The starting design is a 65-residue minibinder that rests two helices and a short strand against its target, a TnsA endonuclease N-terminal domain-containing protein from Methylophaga. All structures here are computed, and every verdict on binding comes from a prediction about the interface, not a measurement.

Target sequence, possibly one domain of the protein: MSEPARSIHKKGRKNVIGSFMSAKMQVLVEWESQIERDFMYYLEFDDDVRGYTSQPIRYRYTREDKYKYHFPDFEIFRYSTPKRKFVEIKPLHVTKKTEFIEKTAAIKAQMHTDGFDYSVVTDSQ

Starting binder: MYDEELLKKIDEYIEFIEEIIKEISKNGEDSTRYRKYLKILIDLKRWRNAVEKGEVRRFVILDIV

Predicted complex (target, then binder):
Amino acid sequence: MSEPARSIHKKGRKNVIGSFMSAKMQVLVEWESQIERDFMYYLEFDDDVRGYTSQPIRYRYTREDKYKYHFPDFEIFRYSTPKRKFVEIKPLHVTKKTEFIEKTAAIKAQMHTDGFDYSVVTDSQ
Amino acid sequence: MYDEELLKKIDEYIEFIEEIIKEISKNGEDSTRYRKYLKILIDLKRWRNAVEKGEVRRFVILDIV
Repeated sequence: MSEPARSIHKKGRKNVIGSFMSAKMQVLVEWESQIERDFMYYLEFDDDVRGYTSQPIRYRYTREDKYKYHFPDFEIFRYSTPKRKFVEIKPLHVTKKTEFIEKTAAIKAQMHTDGFDYSVVTDSQ
Repeated sequence: MYDEELLKKIDEYIEFIEEIIKEISKNGEDSTRYRKYLKILIDLKRWRNAVEKGEVRRFVILDIV
């Protein structure tokens, strides 16, 4: 089926603001913020990007000895590496908050153990 | 004038979206789908204008340890 992690969320309507028709993926990809939309433009026009999906998985990680779940914003498939890459997109001011930094460290540690690449992408003005 | 290669790619993508809109129009009344793609086209043209003027959002990767 072509309805990946969004269906798995089990939430009614998400904070979907709009859609982008990806020529690379030949499907509509939903976005929840204008920063995500703008990032998808960059993915679409990057020759190393073979494809991408929004909210690709519900990812389990451990923090403070408890299981937590995170939904990365995108998975990116590149011609230059077979390594699975997940990204989170946040405005710069959000990335400076202590809770975000600690959450990100935990997710990244689990991703590293699983052999995945996890990056935080922010806007720069 | 700015990133000419990027603007060319955007223009090719705009043509792709315009072809989809043409196909929707040929198949009769699907006004919801038509309006969705029209919105996509409008957003993309606005972004193209921003690229041309050098006024686009820039992204950096934060390497959080």

On the binder's first helix, L6, K9, I10 and Y13 gather around target F45. The second helix sets Y37 against target M21 and L28, and W47 against target Y41, Y42 and F45. Binder R57, in a loop, forms salt bridges with target D38 and D123, while neighbouring F59 lies among target I35, D38, F39, Y42 and V121. Binder residues 58, 60 and 62 make backbone hydrogen bonds with target S124, T122 and V120. Each trial alters the baseline, the best design so far.

## Trial 1: positions 57 and 58

Changing R to Y at position 57 and R to K at position 58 is predicted to be very harmful. The tyrosine still touches target I35 and D123 but, being uncharged, cannot form the salt bridges to target D38 and D123. The backbone hydrogen bond to target Y42 also goes. Binder K58 keeps its backbone link, so position 57 is the likelier cause.

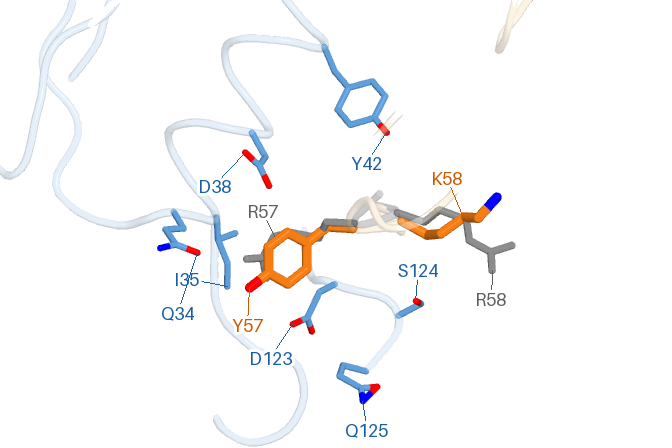
R to Y at 57 and R to K at 58 near target D38, D123 and S124, with old side chains gray, new ones orange and target residues blue. In every panel, a dashed line is a polar contact in that particular model; the discussion ignores those that don't recur across predictions.

## Trial 2: positions 9, 36 and 47

With K to I at position 9, K to I at 36 and W to L at 47, the modelled interaction gets much weaker, and the binder cannot be placed reliably. The substitutions remove a salt bridge from binder K9 to target D47 and a broad ring resting on target Y41, Y42 and F45. Either loss could matter.

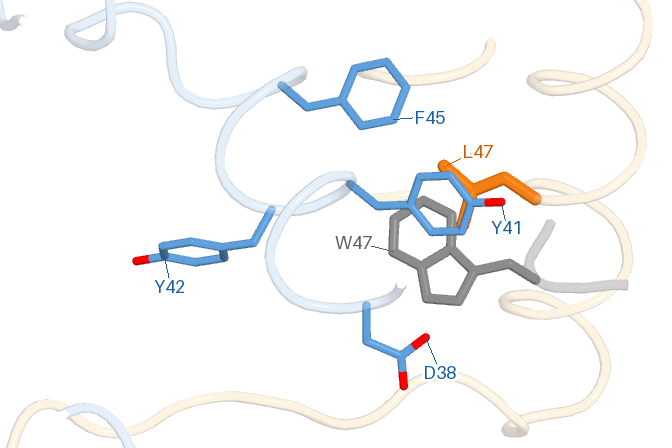
W to L at 47, with target Y41, Y42 and F45.

## Trial 3: positions 59 and 64

A variant with F to I at position 59 and I to L at 64 is predicted to bind more weakly. Binder I59 no longer reaches target I35 or V121, although L64 adds a contact with target F100. Isoleucine, which branches close to the backbone, may fit the hydrophobic site at 59 poorly.

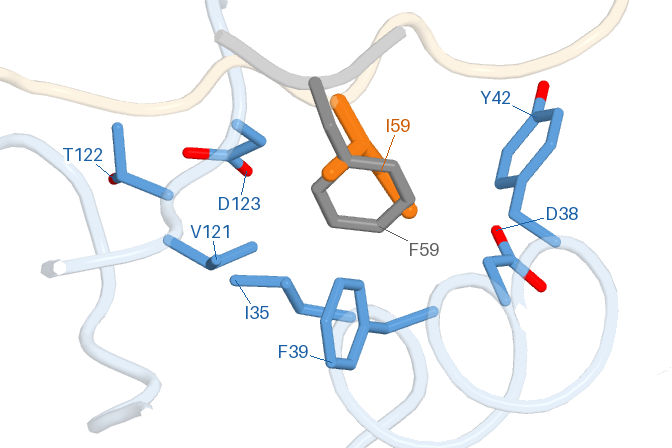
F to I at 59 among target I35, F39, Y42 and V121.

## Trial 4: positions 40, 60 and 62

Substituting I to K at position 40, V to I at 60 and L to I at 62 greatly weakens the modelled interaction. No dependable binding arrangement emerges. A charge replaces the hydrophobic side chain beside target S19, and two residues that pair with the target's strand change shape, but the effects cannot be separated.

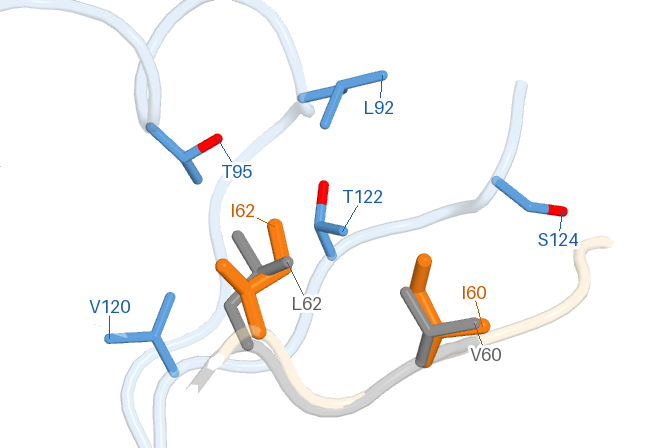
L to I at 62 and V to I at 60, near target T95, V120 and T122.

## Trial 5: positions 5, 6 and 37

Together, E to I at position 5, L to I at 6 and Y to H at 37 are predicted to be very harmful. Binder I6 only grazes target F45, and the smaller, more polar H37 loses the tyrosine's contacts with target M21 and L28. Removing binder E5's negative charge from beside target D47 apparently cannot offset that lost packing.

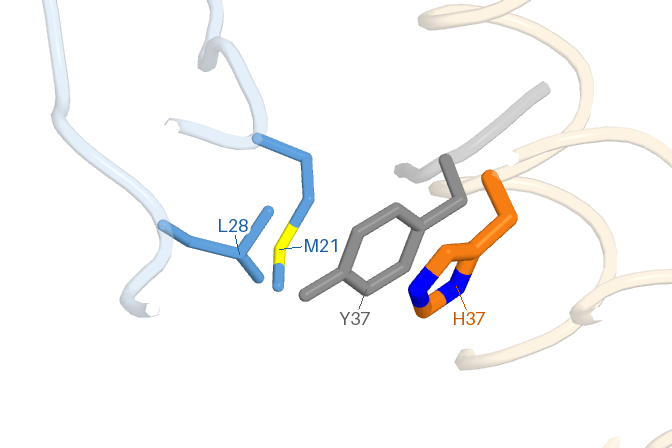
Y to H at 37, with target M21 and L28.

## Trial 6: positions 47, 59 and 61

The modelled interaction gets weaker with W to F at position 47, F to L at 59 and I to G at 61. Binder F47 loses target F45, L59 trades target I35 for D123, and binder R57 loses its salt bridge to that aspartate. Position 61 hardly touches the target, but a flexible glycine there could loosen the binder's strand.

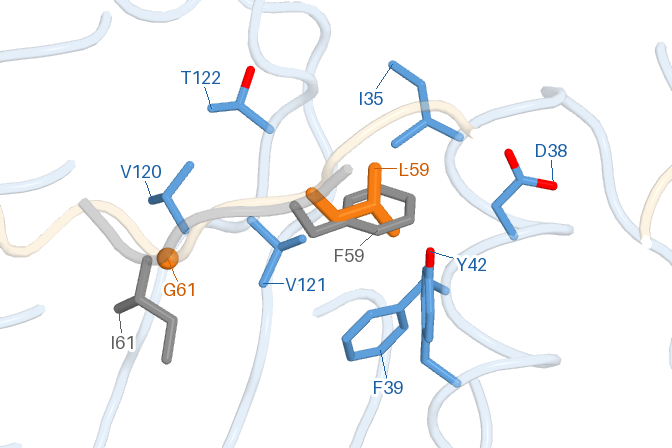
F to L at 59 and I to G at 61, near target F39, Y42 and V121.

## Trial 7: positions 10 and 60

With I to S at position 10 and V to K at 60, the design is predicted to bind more tightly, and it becomes the baseline. Binder S10 still meets target F45. Binder K60 keeps the backbone hydrogen bond to target T122 and now lies against that residue instead of S124. Meanwhile, binder L6 moves from target F45 to Y42, and Y13 from target A23 to E44. The smaller serine may let the helix settle differently, though neither substitution is tested alone.

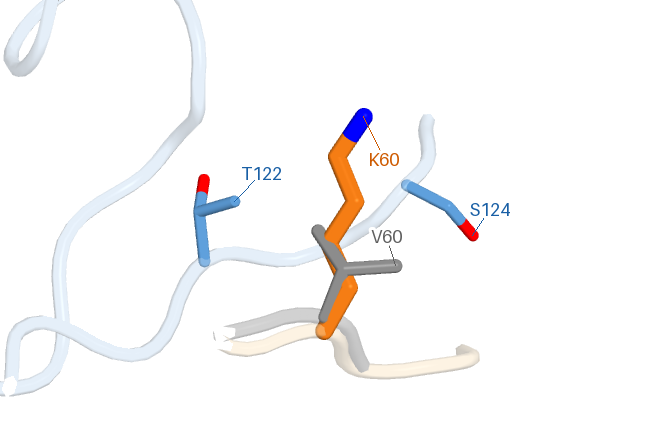
V to K at 60 beside target T122 and S124.

## Trial 8: positions 9, 13 and 60

Predicted binding is much weaker after K to R at position 9, Y to F at 13 and K to L at 60. Binder R9 preserves the salt bridge to target D47. Lacking a hydroxyl, binder F13 loses the hydrogen bond to the backbone of target M21, along with contacts to target F20 and E44. Binder L60 turns toward target S124. The missing hydroxyl is a plausible contributor.

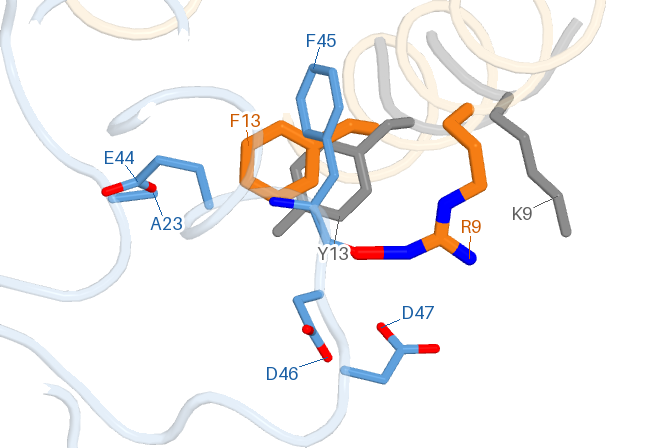
Y to F at 13 and K to R at 9 near target E44, F45 and D47, with the old binder laid onto the new pose.

## Trial 9: positions 36, 39 and 58

The combination of K to L at position 36, K to R at 39 and R to K at 58 is predicted to be harmful. Binder L36 gains packing on target L28, position 39 remains without a stable contact, and K58 keeps its backbone bond to target S124. These contacts do not explain the decline.

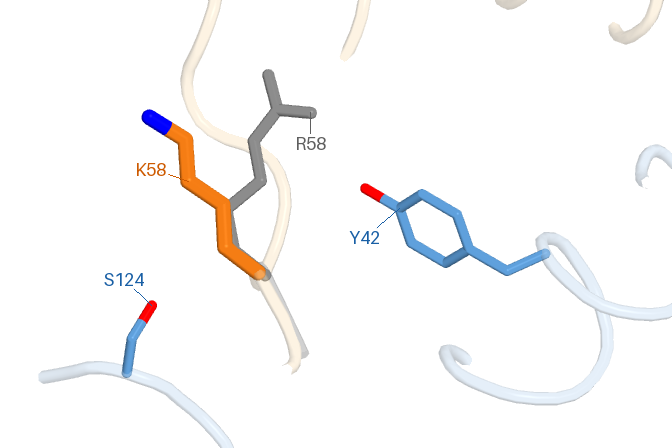
R to K at 58, with target Y42 and S124.

## Trial 10: positions 10 and 13

After S to Y at position 10 and Y to L at 13, the modelled interaction is far weaker, with no trustworthy placement of the binder. A bulky ring at 10 may crowd target F45, while leucine at 13 offers neither the ring nor the hydroxyl that engaged target F20 and M21.

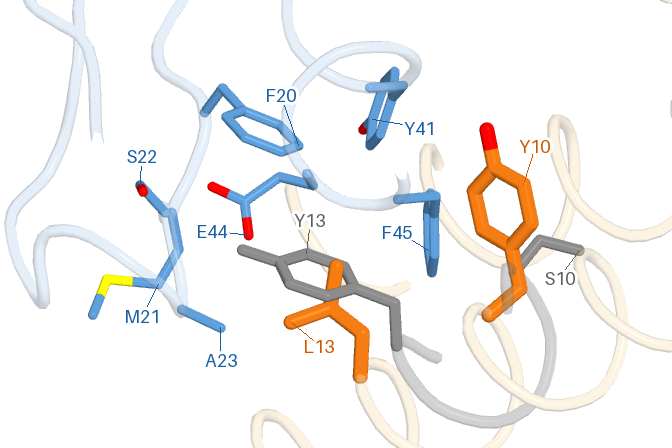
Y to L at 13 and S to Y at 10, near target F20, M21 and F45.

## Trial 11: positions 37, 61 and 62

Changing Y to F at position 37, I to V at 61 and L to V at 62 is predicted to be harmless but no improvement, so the baseline stays. Binder F37 still rests on target M21. Binder V62 gives up packing on target V120 but retains its backbone bond there and its contacts with target T95 and T122. These conservative substitutions seem to preserve what matters.

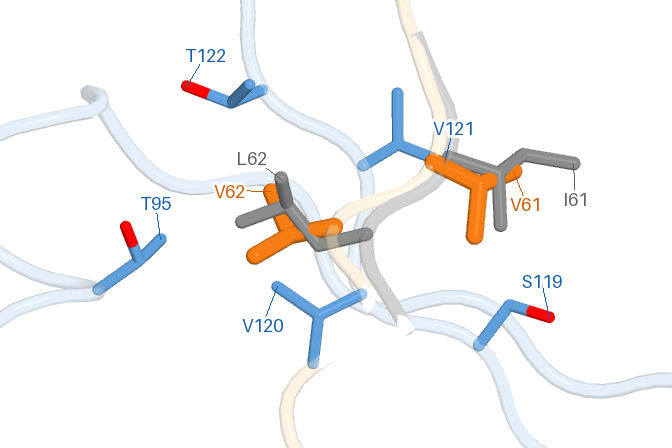
L to V at 62 and I to V at 61, near target T95, V120 and T122.

## Trial 12: positions 23, 47 and 59

The modelled interaction gets stronger with E to N at position 23, W to F at 47 and F to L at 59, and all three are carried forward. The binder shifts on the target. Its F47 exchanges target Y42 for R37 while keeping D38, Y41 and F45, and its L59 exchanges target I35 for D123. Binder Y13 gains a hydrogen bond to target E44, K9 loses its salt bridge, and N23 makes no lasting contact.

The same substitutions at 47 and 59 were part of the weaker prediction in trial 6. That variant had glycine at 61 and lacked S10, N23 and K60, so the pair's value seems to depend on its surroundings.

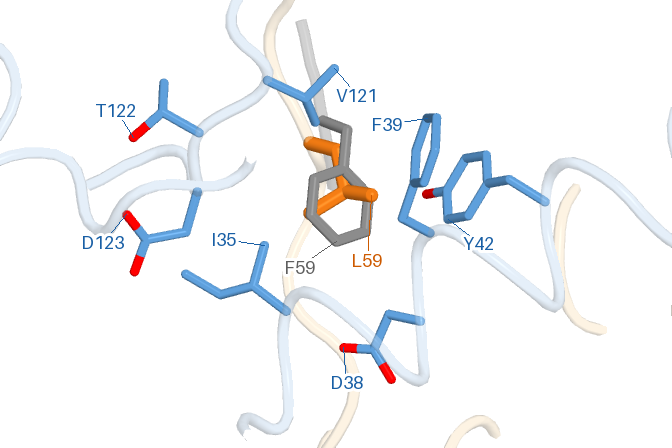
F to L at 59 among target D38, F39, Y42, V121 and D123.

## Trial 13: positions 57, 58 and 59

A design with R to D at position 57, R to T at 58 and L to S at 59 is predicted to bind far more weakly. The binder moves, T58 loses the backbone bonds to target S124, and small, polar S59 abandons the site around target F39, Y42 and V121. Binder R57 was already marginal in this baseline, so the losses at 58 and 59 look more important, though D57 adds a negative charge near an acidic patch.

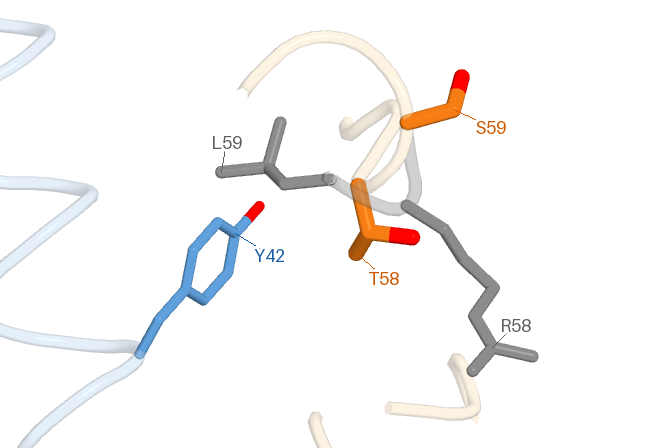
L to S at 59 and R to T at 58 near target Y42, with the old binder laid onto the new pose.

## Trial 14: positions 6 and 43

Substituting L to K at position 6 and D to E at 43 is predicted to be very harmful, leaving the binder's position uncertain. Lysine brings a charge to where leucine covered target Y42 and F45. In the baseline, binder D43 touches target F20 and hydrogen-bonds to the backbone of target M21, a geometry that the longer glutamate may not reproduce.

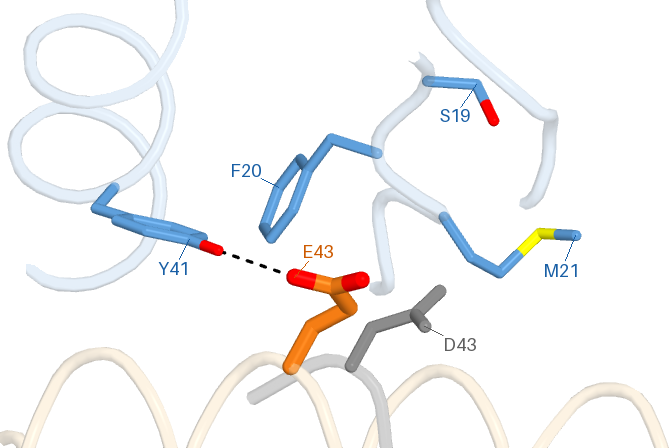
D to E at 43, with target F20, M21 and Y41.

## Trial 15: positions 39, 58 and 59

With K to T at position 39, R to F at 58 and L to F at 59, the modelled interaction weakens sharply. Locally, contacts grow: binder F59 regains target I35 and F58 packs against target S124. However, the binder shifts, its T39 misses target M21, and its K36 loses target M21 and Q26. The added bulk may pull the second helix out of place, but the contacts leave the size of the drop unexplained.

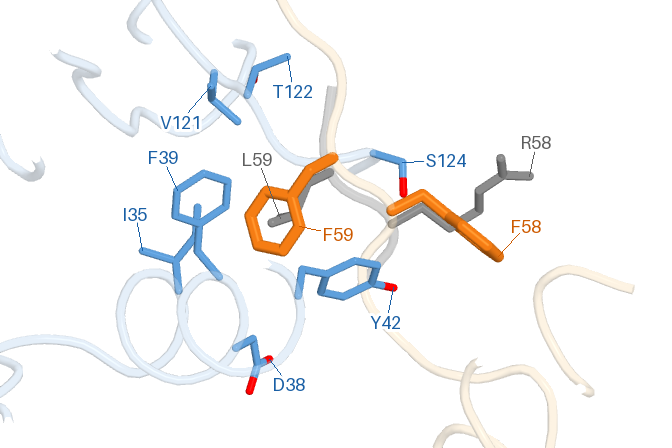
L to F at 59 and R to F at 58, near target I35, Y42 and S124.

## Trial 16: positions 56 and 64

Predicted binding is essentially unchanged by V to H at position 56 and I to L at 64, and neither is kept. Binder H56 loses the valine's contact with target D38, while L64 gains target F100 and T104. The binder shifts and its K36 leaves target M21 and Q26, so gains and losses may cancel.

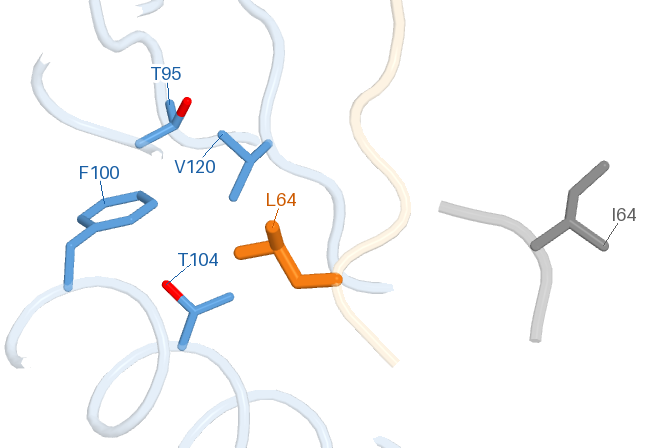
I to L at 64 near target F100 and T104, with the old binder laid onto the new pose.

## Trial 17: positions 6 and 8

The variant with L to K at position 6 and K to V at 8 is predicted to bind much more weakly and finds no convincing fit. Binder K8 has no regular target contact in the baseline. Since trial 14 shares the lysine at 6 and the same outcome, a charge against target Y42 and F45 is the leading suspect.

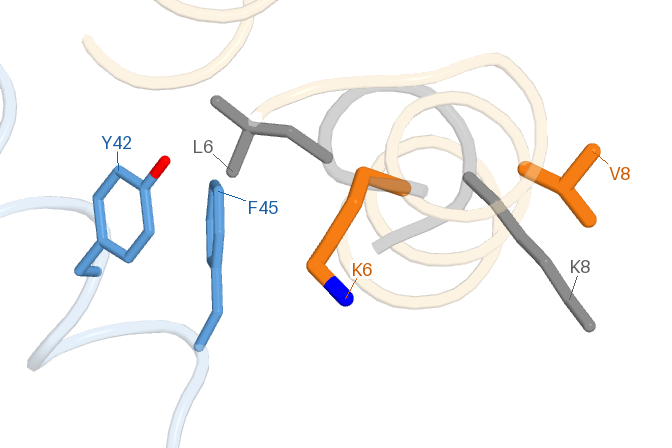
L to K at 6 and K to V at 8 near target Y42 and F45, with the variant laid onto the earlier design's pose.

## Trial 18: positions 36 and 56

Pairing K to V at position 36 with V to H at 56 is predicted to be about neutral, and the baseline stands. As the binder shifts, its V36 meets target L28 in place of M21 and Q26, H56 only brushes target Y42, and Y37 loses a hydrogen bond to target Q26. The bonds to Q26 therefore appear replaceable.

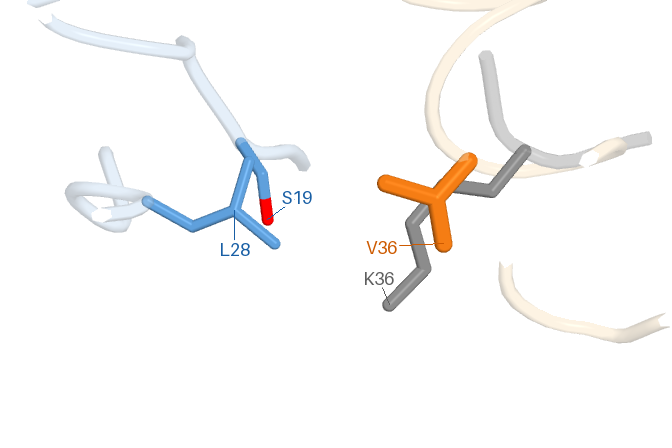
K to V at 36 near target S19 and L28, with the old binder laid onto the new pose.

## The final design

The best design comes from trial 12. It has a confidently modelled interface and is predicted to bind far more tightly than the start. It carries I to S at 10, E to N at 23, W to F at 47, F to L at 59 and V to K at 60.

Final binder: MYDEELLKKSDEYIEFIEEIIKNISKNGEDSTRYRKYLKILIDLKRFRNAVEKGEVRRLKILDIV

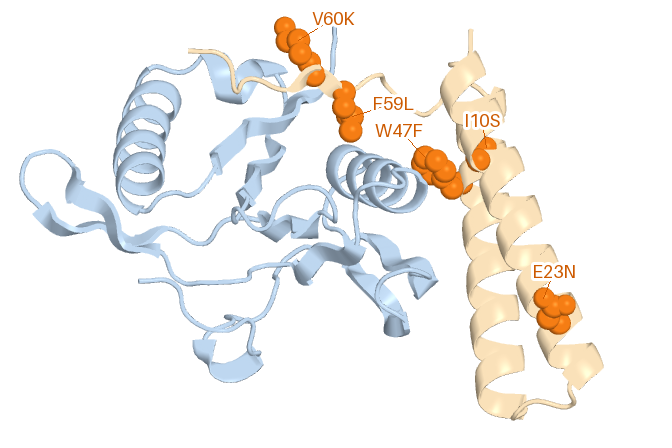
The final complex, with the target pale blue, the binder pale orange and side chains that differ from the start as orange spheres.

## What this target wants

Because substitutions come in groups, preferences at single positions are inferences. The predictions favor covering the target's aromatic patch of Y41, Y42 and F45, using binder leucines at 6 and 44, a small serine at 10 and phenylalanine at 47. Beside that patch, they favor side chains that both pack and hydrogen-bond: binder Y13 toward target E44, and binder D43 toward target F20 and the M21 backbone.

They also favor backbone pairing of binder positions 58, 60 and 62 with target S124, T122 and V120. In the final arrangement, this goes with leucine at 59 against target F39, Y42 and V121, lysine at 60 and an aliphatic residue at 62. Contacts with target Q26 and those at the binder's tail appear more negotiable.

The predictions argue against a charge at binder position 6, replacing the tyrosine at 13, serine or isoleucine at 59 and, more tentatively, glycine at 61. Extra contacts alone do not ensure tighter predicted binding, so they favor substitutions that keep both helices and the strand seated together.